# Side-chain replacements in a minibinder against a bacterial DUF3291 protein

The starting design was a helical minibinder of 66 residues, and it had no reliable predicted placement on its target, a bacterial DUF3291 domain-containing protein.

Target sequence: MPLVSITRLRLRSWGYLPAFIAAAVWSVLQARRARGNLAVGVSREAGNVFWTRSIWTDESAMRSFRDSGAHRAAMPKLLDWCDEASVVHWTQESAQPPTWKEAHLRMQRDGRPSRVKHPSEAHRRFECQKQGCKSPHPAAAQRPSPSRGG

Starting design: MSLEEILEELEEYAKQGAPLARKFYDKIKALIDAGDLEAAEDAGIAWYILGKFGYDAYQDIKKELQ

Computed backbone of the complex, before any changes:
């Protein structure tokens, strides 16, 4: 069944835009040529947010693209340039790309955070929401008091 | 997005004076006329990344600074 992959990236400063554009060109060209790619789309929204929508014949094809070539080489830089990064995947019967409206709704509902080097406060909360907030030690060794809980 | 939709968008951006919009319009049209639809689609994606994204970001920054 076709697999849809949606990514959302937010640059932590518009100053990274030229470098991001260069990396995006190579990653999109790789995706369009990759085995099993059915479609690639890109979109921008205000606030330095960029979306990628790609459709694959199966999950194996998508993972092969993600883990090789220009995309693999770009990933460490993207995680440094961005203060928010998230992904959502699903399978569907049709190879028809979802609308951007559908992609955004699915990201909001089912999205999972990627680890970035300089997370925004919102991204840290998102990470906690999906994986739970962890103290360095679950005992009260770090706390001044449990009454701080909210 | 279809090639026809990309060309329509490019016409609007060219009317606004967006850099590269006229050049990409002409290039994509020529590729379609030559029957090279894959190259036309590649050029459309290149327009988004090399021209549209930067122009839209500039417009957003301008609005925020007013």
């Amino acid at each position: 069944m076709p697999l849809v992959s949606i990514t959302r990236l937010r640059l932590r400063s518009w100053g990274y835009l030229p470098a991001f554009i260069a990396a995006a060109v190579w990653s999109v060209l790789q995706a369009r040529r990759a085995r099993g790619n059915l479609a690639v789309g890109v979109s921008r929204e205000a606030g330095n947010v960029f979306w990628t929508r790609s459709i694959w014949t199966d999950e194996s094809a998508m993972r092969s693209f993600r883990d090789s070539g220009a995309h693999r080489a770009a990933m460490p830089k993207l995680l440094d340039w961005c203060d928010e990064a998230s992904v959502v995947h699903w399978t569907q019967e049709s190879a028809q790309p979802p609308t951007w409206k559908e992609a955004h709704l699915r990201m909001q509902r089912d999205g999972r955070p990627s680890r970035v080097k300089h997370p925004s406060e919102a991204h840290r909360r998102f990470e906690c929401q999906k994986q739970g907030c962890k103290s360095p030690h679950p005992a009260a060794a770090q706390r001044p008091s449990p009454s701080r809980g909210g | 997005m279809s090639l026809e939709e990309i060309l329509e968008e490019l016409e609007e951006y060219a009317k606004q004076g967006a850099p590269l919009a006229r050049k990409f319009y002409d290039k994509i049209k020529a590729l379609i006329d030559a029957g090279d639809l894959e190259a036309a689609e590649d050029a459309g994606i290149a327009w988004y990344i090399l021209g549209k994204f930067g122009y839209d970001a500039y417009q957003d920054i301008k609005k925020e600074l007013q």

All structures and effects on binding described here were computed from a model's assessment of the interface, and none was measured. Each design was made from, and compared with, the parent sequence, meaning the best one up to that point. Replacements always refer to binder residues.

## Design 1: D56E

The D56E variant was predicted to bind tighter than the starting design. The binder now took up a defined position, with E56 on its third helix forming a salt bridge to target R44. Glutamate has the same charge as aspartate but is a methylene longer, so the extra reach probably brought the carboxylate within range of the arginine. D56E was carried forward.

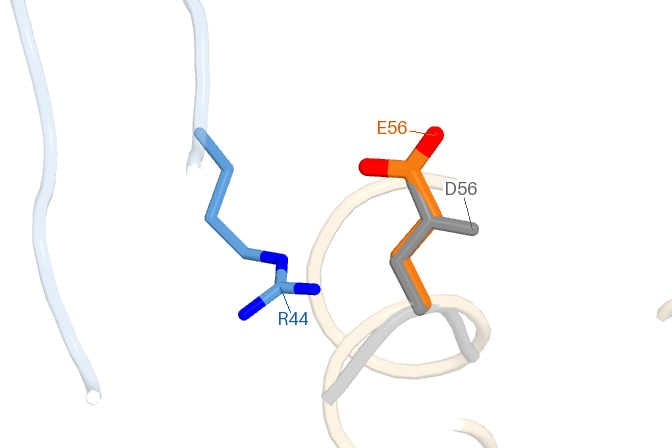
D56E beside target R44, with the old side chain in gray, the new one in orange and the target in blue. Only one of the repeated predictions is pictured each time, with dashes for its possible hydrogen bonds; the discussion ignores those that don't recur across predictions.

## Design 2: D60S

With D60S, the binder was expected to hold the target far less avidly. In the parent sequence, D60 on the third helix also formed a salt bridge with target R44, but with serine there the complex could not be modelled with confidence. A short, neutral hydroxyl is a poor substitute for a carboxylate, which suggests that E56 alone was not enough to secure this arginine. D60 was retained.

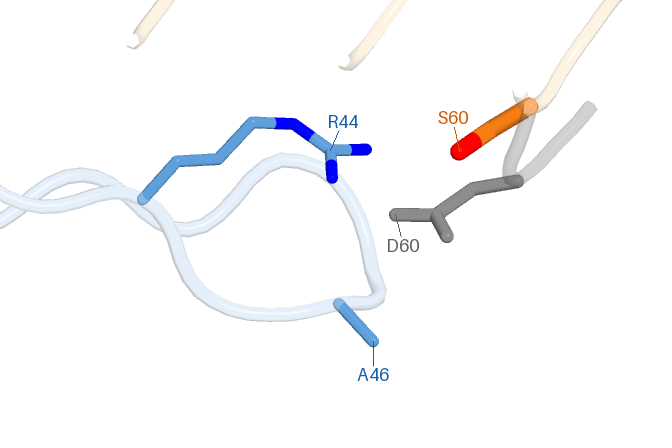
D60S with target R44 and A46.

## Design 3: F53Y

I'd call F53Y a large loss for predicted binding. Binder F53, on the third helix, had rested against target strand residues V42, S43, R44 and F50, whereas the tyrosine variant had no dependable placement. Tyrosine adds only a hydroxyl to the ring, so the site may have lacked either the room or a hydrogen-bond partner for it. The replacement was dropped.

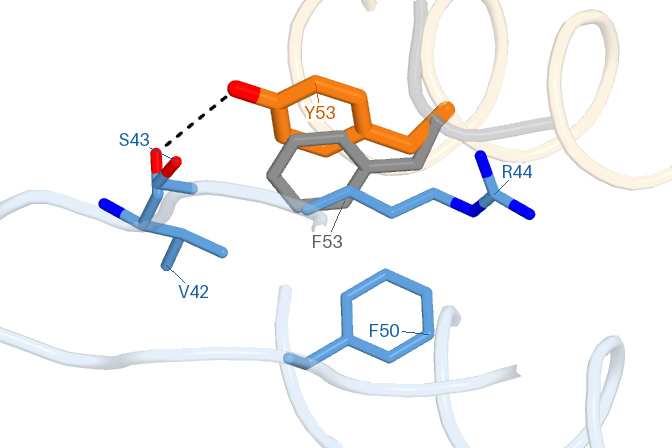
F53Y among target V42, S43, R44 and F50.

## Design 4: D60E

Versus the parent sequence, D60E bound worse in the prediction. The longer side chain kept the salt bridge to target R44, gained contact with target W14 and A46, and hydrogen-bonded to the backbone of target loop residue G47. However, binder E56 lost its own bridge to that arginine. The new contacts apparently did not make up for disturbing the way the acids shared it, and D60 stayed.

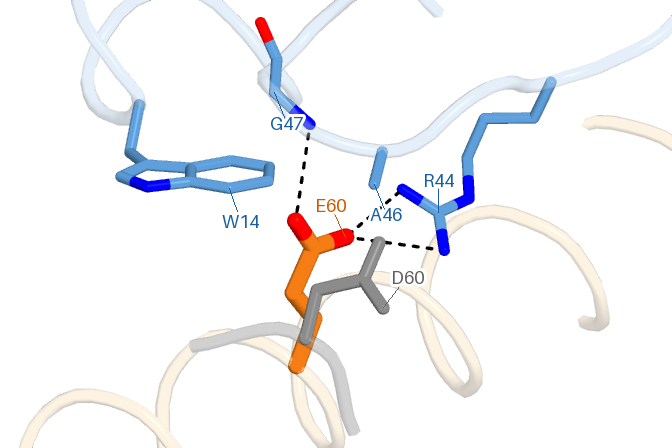
D60E with target W14, R44, A46 and G47.

## Design 5: L10A

With L10A present, the binder's hold on the target was predicted to tighten. Position 10 lies in the binder's first helix, and neither leucine nor alanine made lasting contact with the target, so the contacts do not explain the gain. An effect on how the binder's own helices fit together is one possibility. L10A joined D56E in the parent sequence.

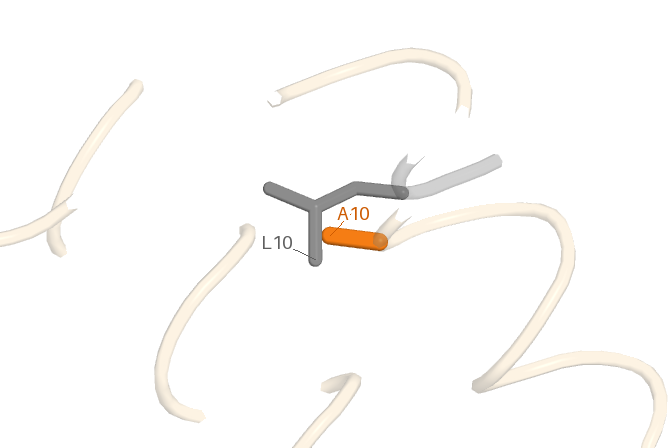
L10A, with no target residue near enough to be drawn.

## Design 6: E56A

Set against the parent sequence, the E56A variant was computed to bind far more weakly. E56 had both lain against target R44 and paired with its charge, and the alanine variant could not be placed reliably. A methyl group offers neither the reach nor the charge of glutamate, which probably accounts for the loss. E56 was kept.

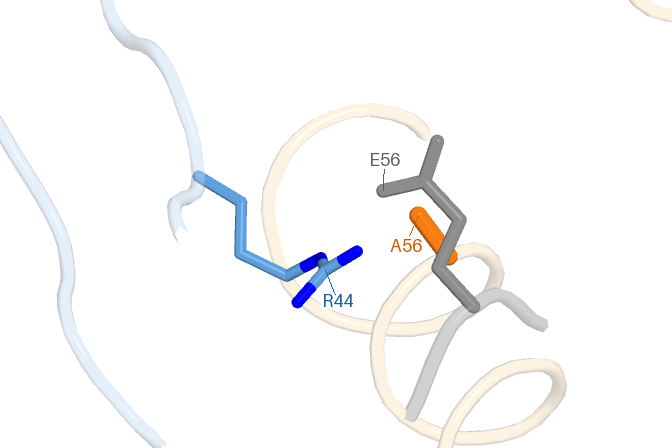
E56A next to target R44.

## Design 7: Y48Q

With Y48Q, the model indicated that the binder would grip the target more avidly. Both tyrosine and glutamine at this third-helix position leaned on target V42, so no change of partner explains the improvement. The slimmer, more flexible glutamine may simply have fitted beside the target strand more easily than a rigid ring. Y48Q was carried forward.

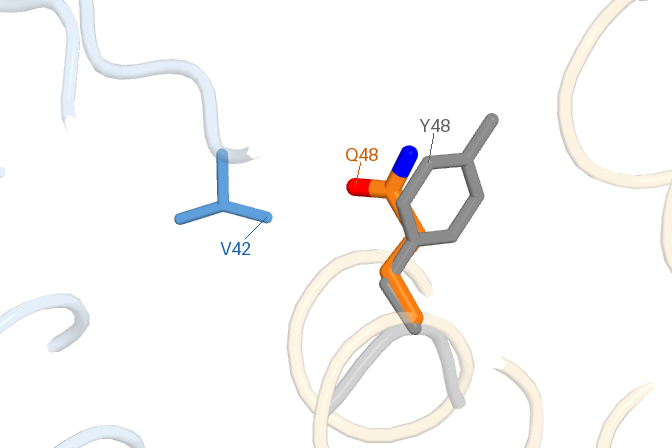
Y48Q alongside target V42.

## Design 8: E38L

I'd call E38L about neutral for predicted binding. E38, early in the binder's third helix, had only grazed target R32 and R33, and leucine made similarly faint contact with R32 alone. Exchanging a charge for a hydrophobic group to so little effect suggests that this position contributed little in this parent sequence. E38 remained.

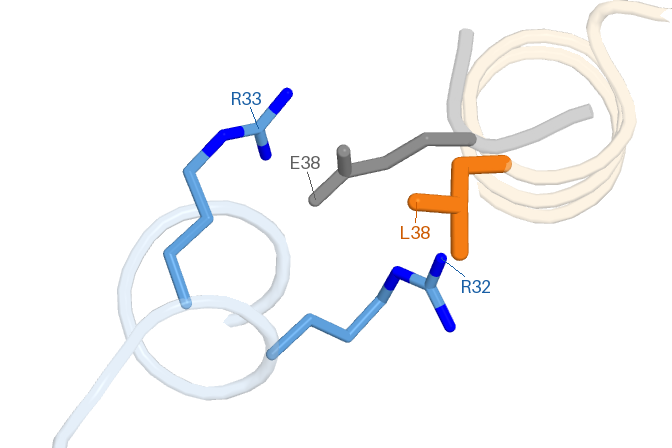
E38L near target R32 and R33.

## Design 9: E56Y

Versus the parent sequence, E56Y was predicted to bind far worse. Glutamate had supplied close contact and a salt bridge with target R44, while tyrosine left the binder's position uncertain. An aromatic ring can stack against arginine, but here that apparently could not stand in for a negative charge. The parent sequence was unchanged.

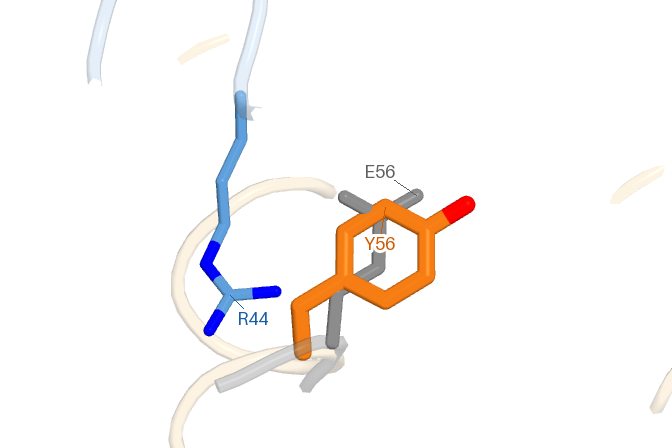
E56Y beside target R44.

## Design 10: E56W

Once E56W was present, the binder's modelled hold loosened greatly. The pairing of E56 with target R44 was removed, and no convincing arrangement of the complex emerged. Together with the aspartate, alanine and tyrosine results, this suggests that the position needed an acid of sufficient length, for which even a broad ring was no substitute. E56 was again retained.

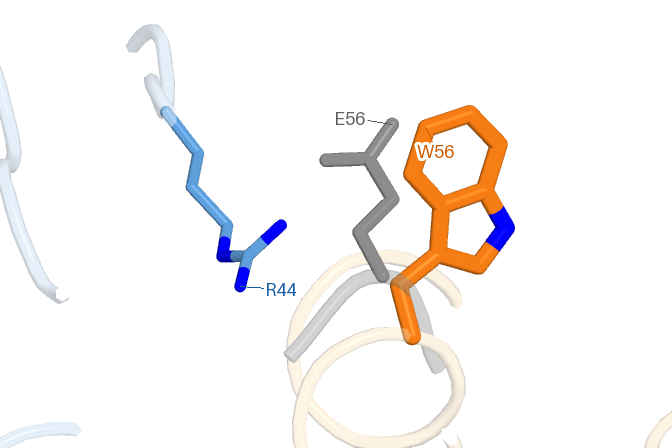
E56W beside target R44.

## Design 11: F53D

The F53D variant came out far weaker than the parent sequence in predicted binding. Aspartate kept contact with target R44 but gave up the ring's contacts with target V42, S43 and F50, while binder A57 newly met the arginine. Although acids suited binder positions 56 and 60, this spot seemed to call for a large nonpolar surface to cover the strands. F53 stayed.

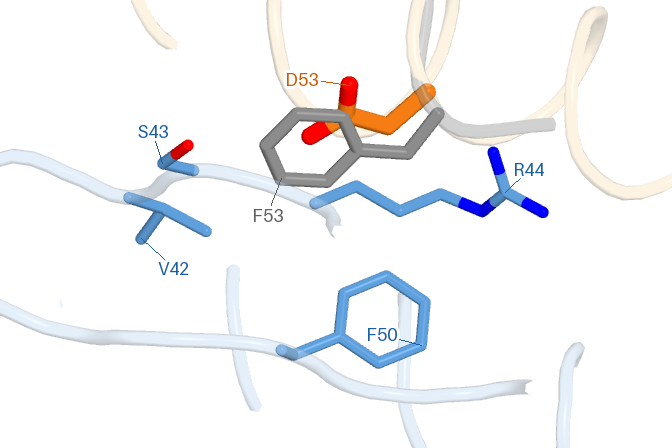
F53D with target V42, S43, R44 and F50.

## Design 12: E41I+F53L

With E41I+F53L, the binder was expected to engage the target far less avidly. At position 41 of the third helix, a salt bridge to target R32 became simple nonpolar contact. Binder L53 reached target V42 and R44 but no longer S43 or F50.

Elsewhere, binder E38 gained a salt bridge to target R32, binder L50 lost touch with target V25, and binder E56 stopped lying against target R44. Both the missing charge and the reduced strand coverage could have mattered, but this design alone could not separate them. Neither replacement was kept.

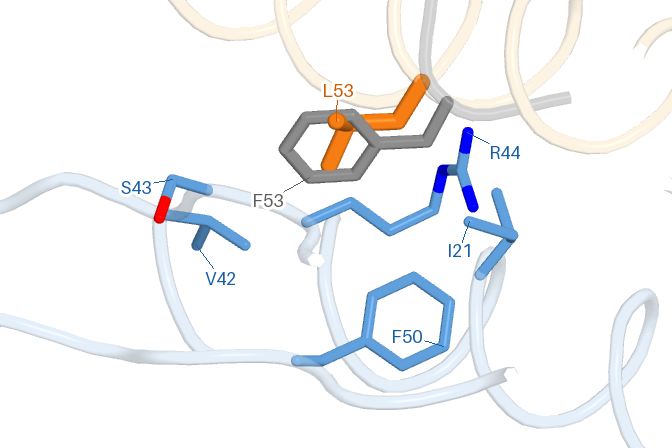
F53L with target I21, V42, S43, R44 and F50.

## Design 13: I49P+L50G

I'd call I49P+L50G a heavy loss for computed binding. Binder I49 had nestled among target I21, A24, V25, V28 and V42, and binder L50 had covered target I21 and V25. The variant had no trustworthy placement. Proline interrupts helical hydrogen bonding and glycine loosens the backbone, so the pair may have destabilized the third helix as well as removing hydrophobic surface. Their separate effects were unknown, and both were discarded.

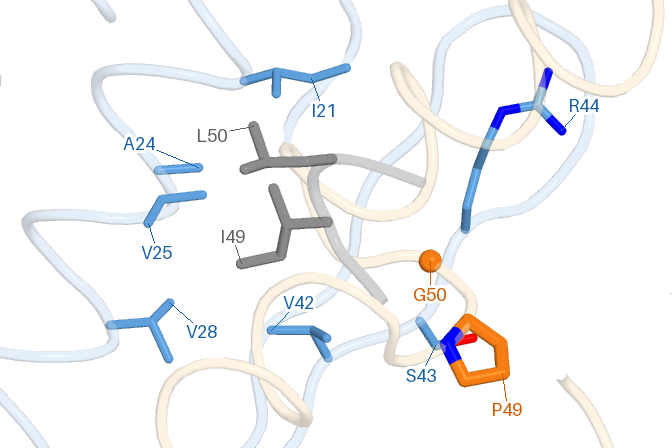
I49P+L50G laid onto the parent sequence's pose, with target I21, A24, V25, V28, V42, S43 and R44.

## Design 14: L50F

Compared with the parent sequence, L50F was modelled as binding worse. Phenylalanine met the same target helix residues as leucine, I21 and V25, so the contacts give no clear reason. Its flat, bulkier ring may have matched these branched side chains less closely. The binder kept L50.

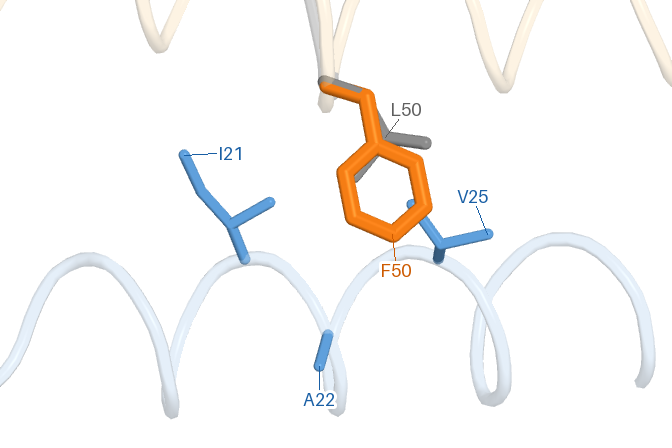
L50F against target I21, A22 and V25.

## Design 15: A46V+I61F

With A46V+I61F in place, the binder's hold was predicted to tighten. On the third helix, binder A46 had made no persistent target contact, whereas valine brushed target V25 and L29. Binder F61 lay against target W14, as isoleucine had, and binder L50 lost its contact with target V25. An aromatic partner may have suited the tryptophan better, and valine may have filled a small gap, but neither replacement was tested alone. Both were carried forward.

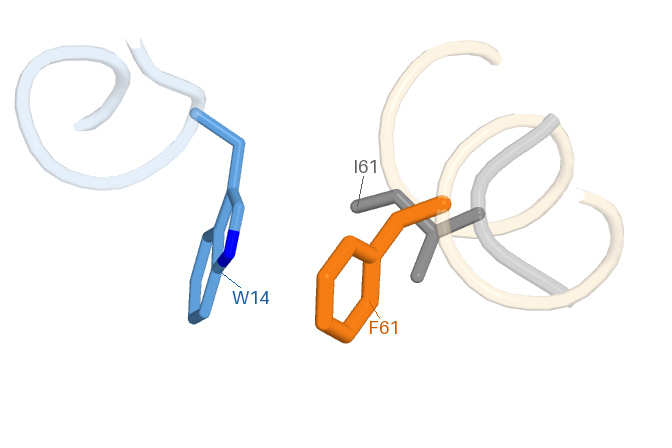
I61F next to target W14.

## Design 16: F53L

The F53L variant was predicted to bind more weakly than the parent sequence. Leucine preserved contact with target V42, S43 and R44 but did not reach target F50. Binder E56 also ceased to rest against target R44, although binder D60 gained a hydrogen bond to the backbone of target G47. Leucine probably replaced only part of the ring's nonpolar surface. The setback was milder than with E41I+F53L, though the different parent sequences prevent assigning that gap to E41I. F53 was retained.

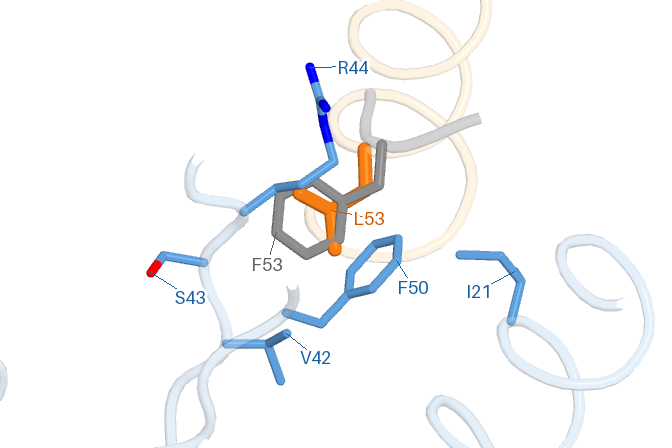
F53L among target I21, V42, S43, R44 and F50.

## The best design and what the target favored

The best design carried L10A+A46V+Y48Q+D56E+I61F. Its predicted binding was far better than that of the starting design, and its interface was modelled with confidence.

Final sequence: MSLEEILEEAEEYAKQGAPLARKFYDKIKALIDAGDLEAAEDAGIVWQILGKFGYEAYQDFKKELQ

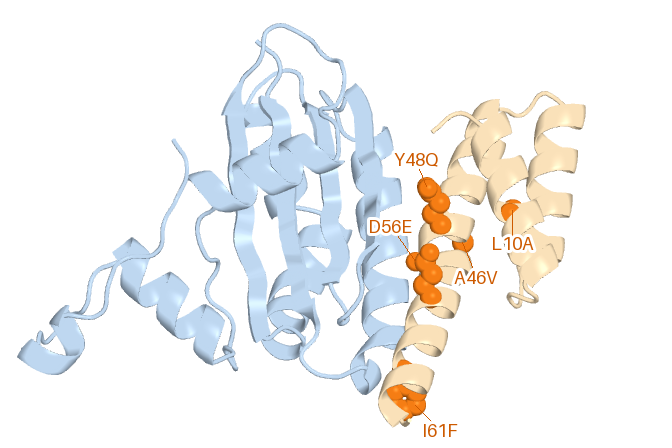
The whole final complex, with the target in pale blue, the binder in pale orange and the side chains that differ from the start as orange spheres.

The predictions favored a binder whose third helix presented a nonpolar middle with acids on either side. In the middle, binder I45, I49 and L50 covered the target helix from I21 to R32, and binder F53 lay across target V42, S43, R44 and F50. Phenylalanine was the best residue tried at binder position 53, leucine outdid phenylalanine at 50, and glutamine outdid tyrosine at 48.

On one side, target R44 was best served by glutamate at binder position 56 and aspartate at 60, so length mattered as well as charge. On the other, binder E38, E41 and D42 formed salt bridges in the patch made by target R32 and R33, although E38 had earlier been replaceable at little cost. Binder V46 and F61, the latter against target W14, were favored as a pair, and binder A10 was favored away from the interface.

The predictions argued against removing or resizing the acids at binder positions 56 and 60, putting a polar or smaller side chain at 53, and introducing proline and glycine together at 49 and 50. They also suggested that extra contacts are a poor trade when they cost a salt bridge to target R44.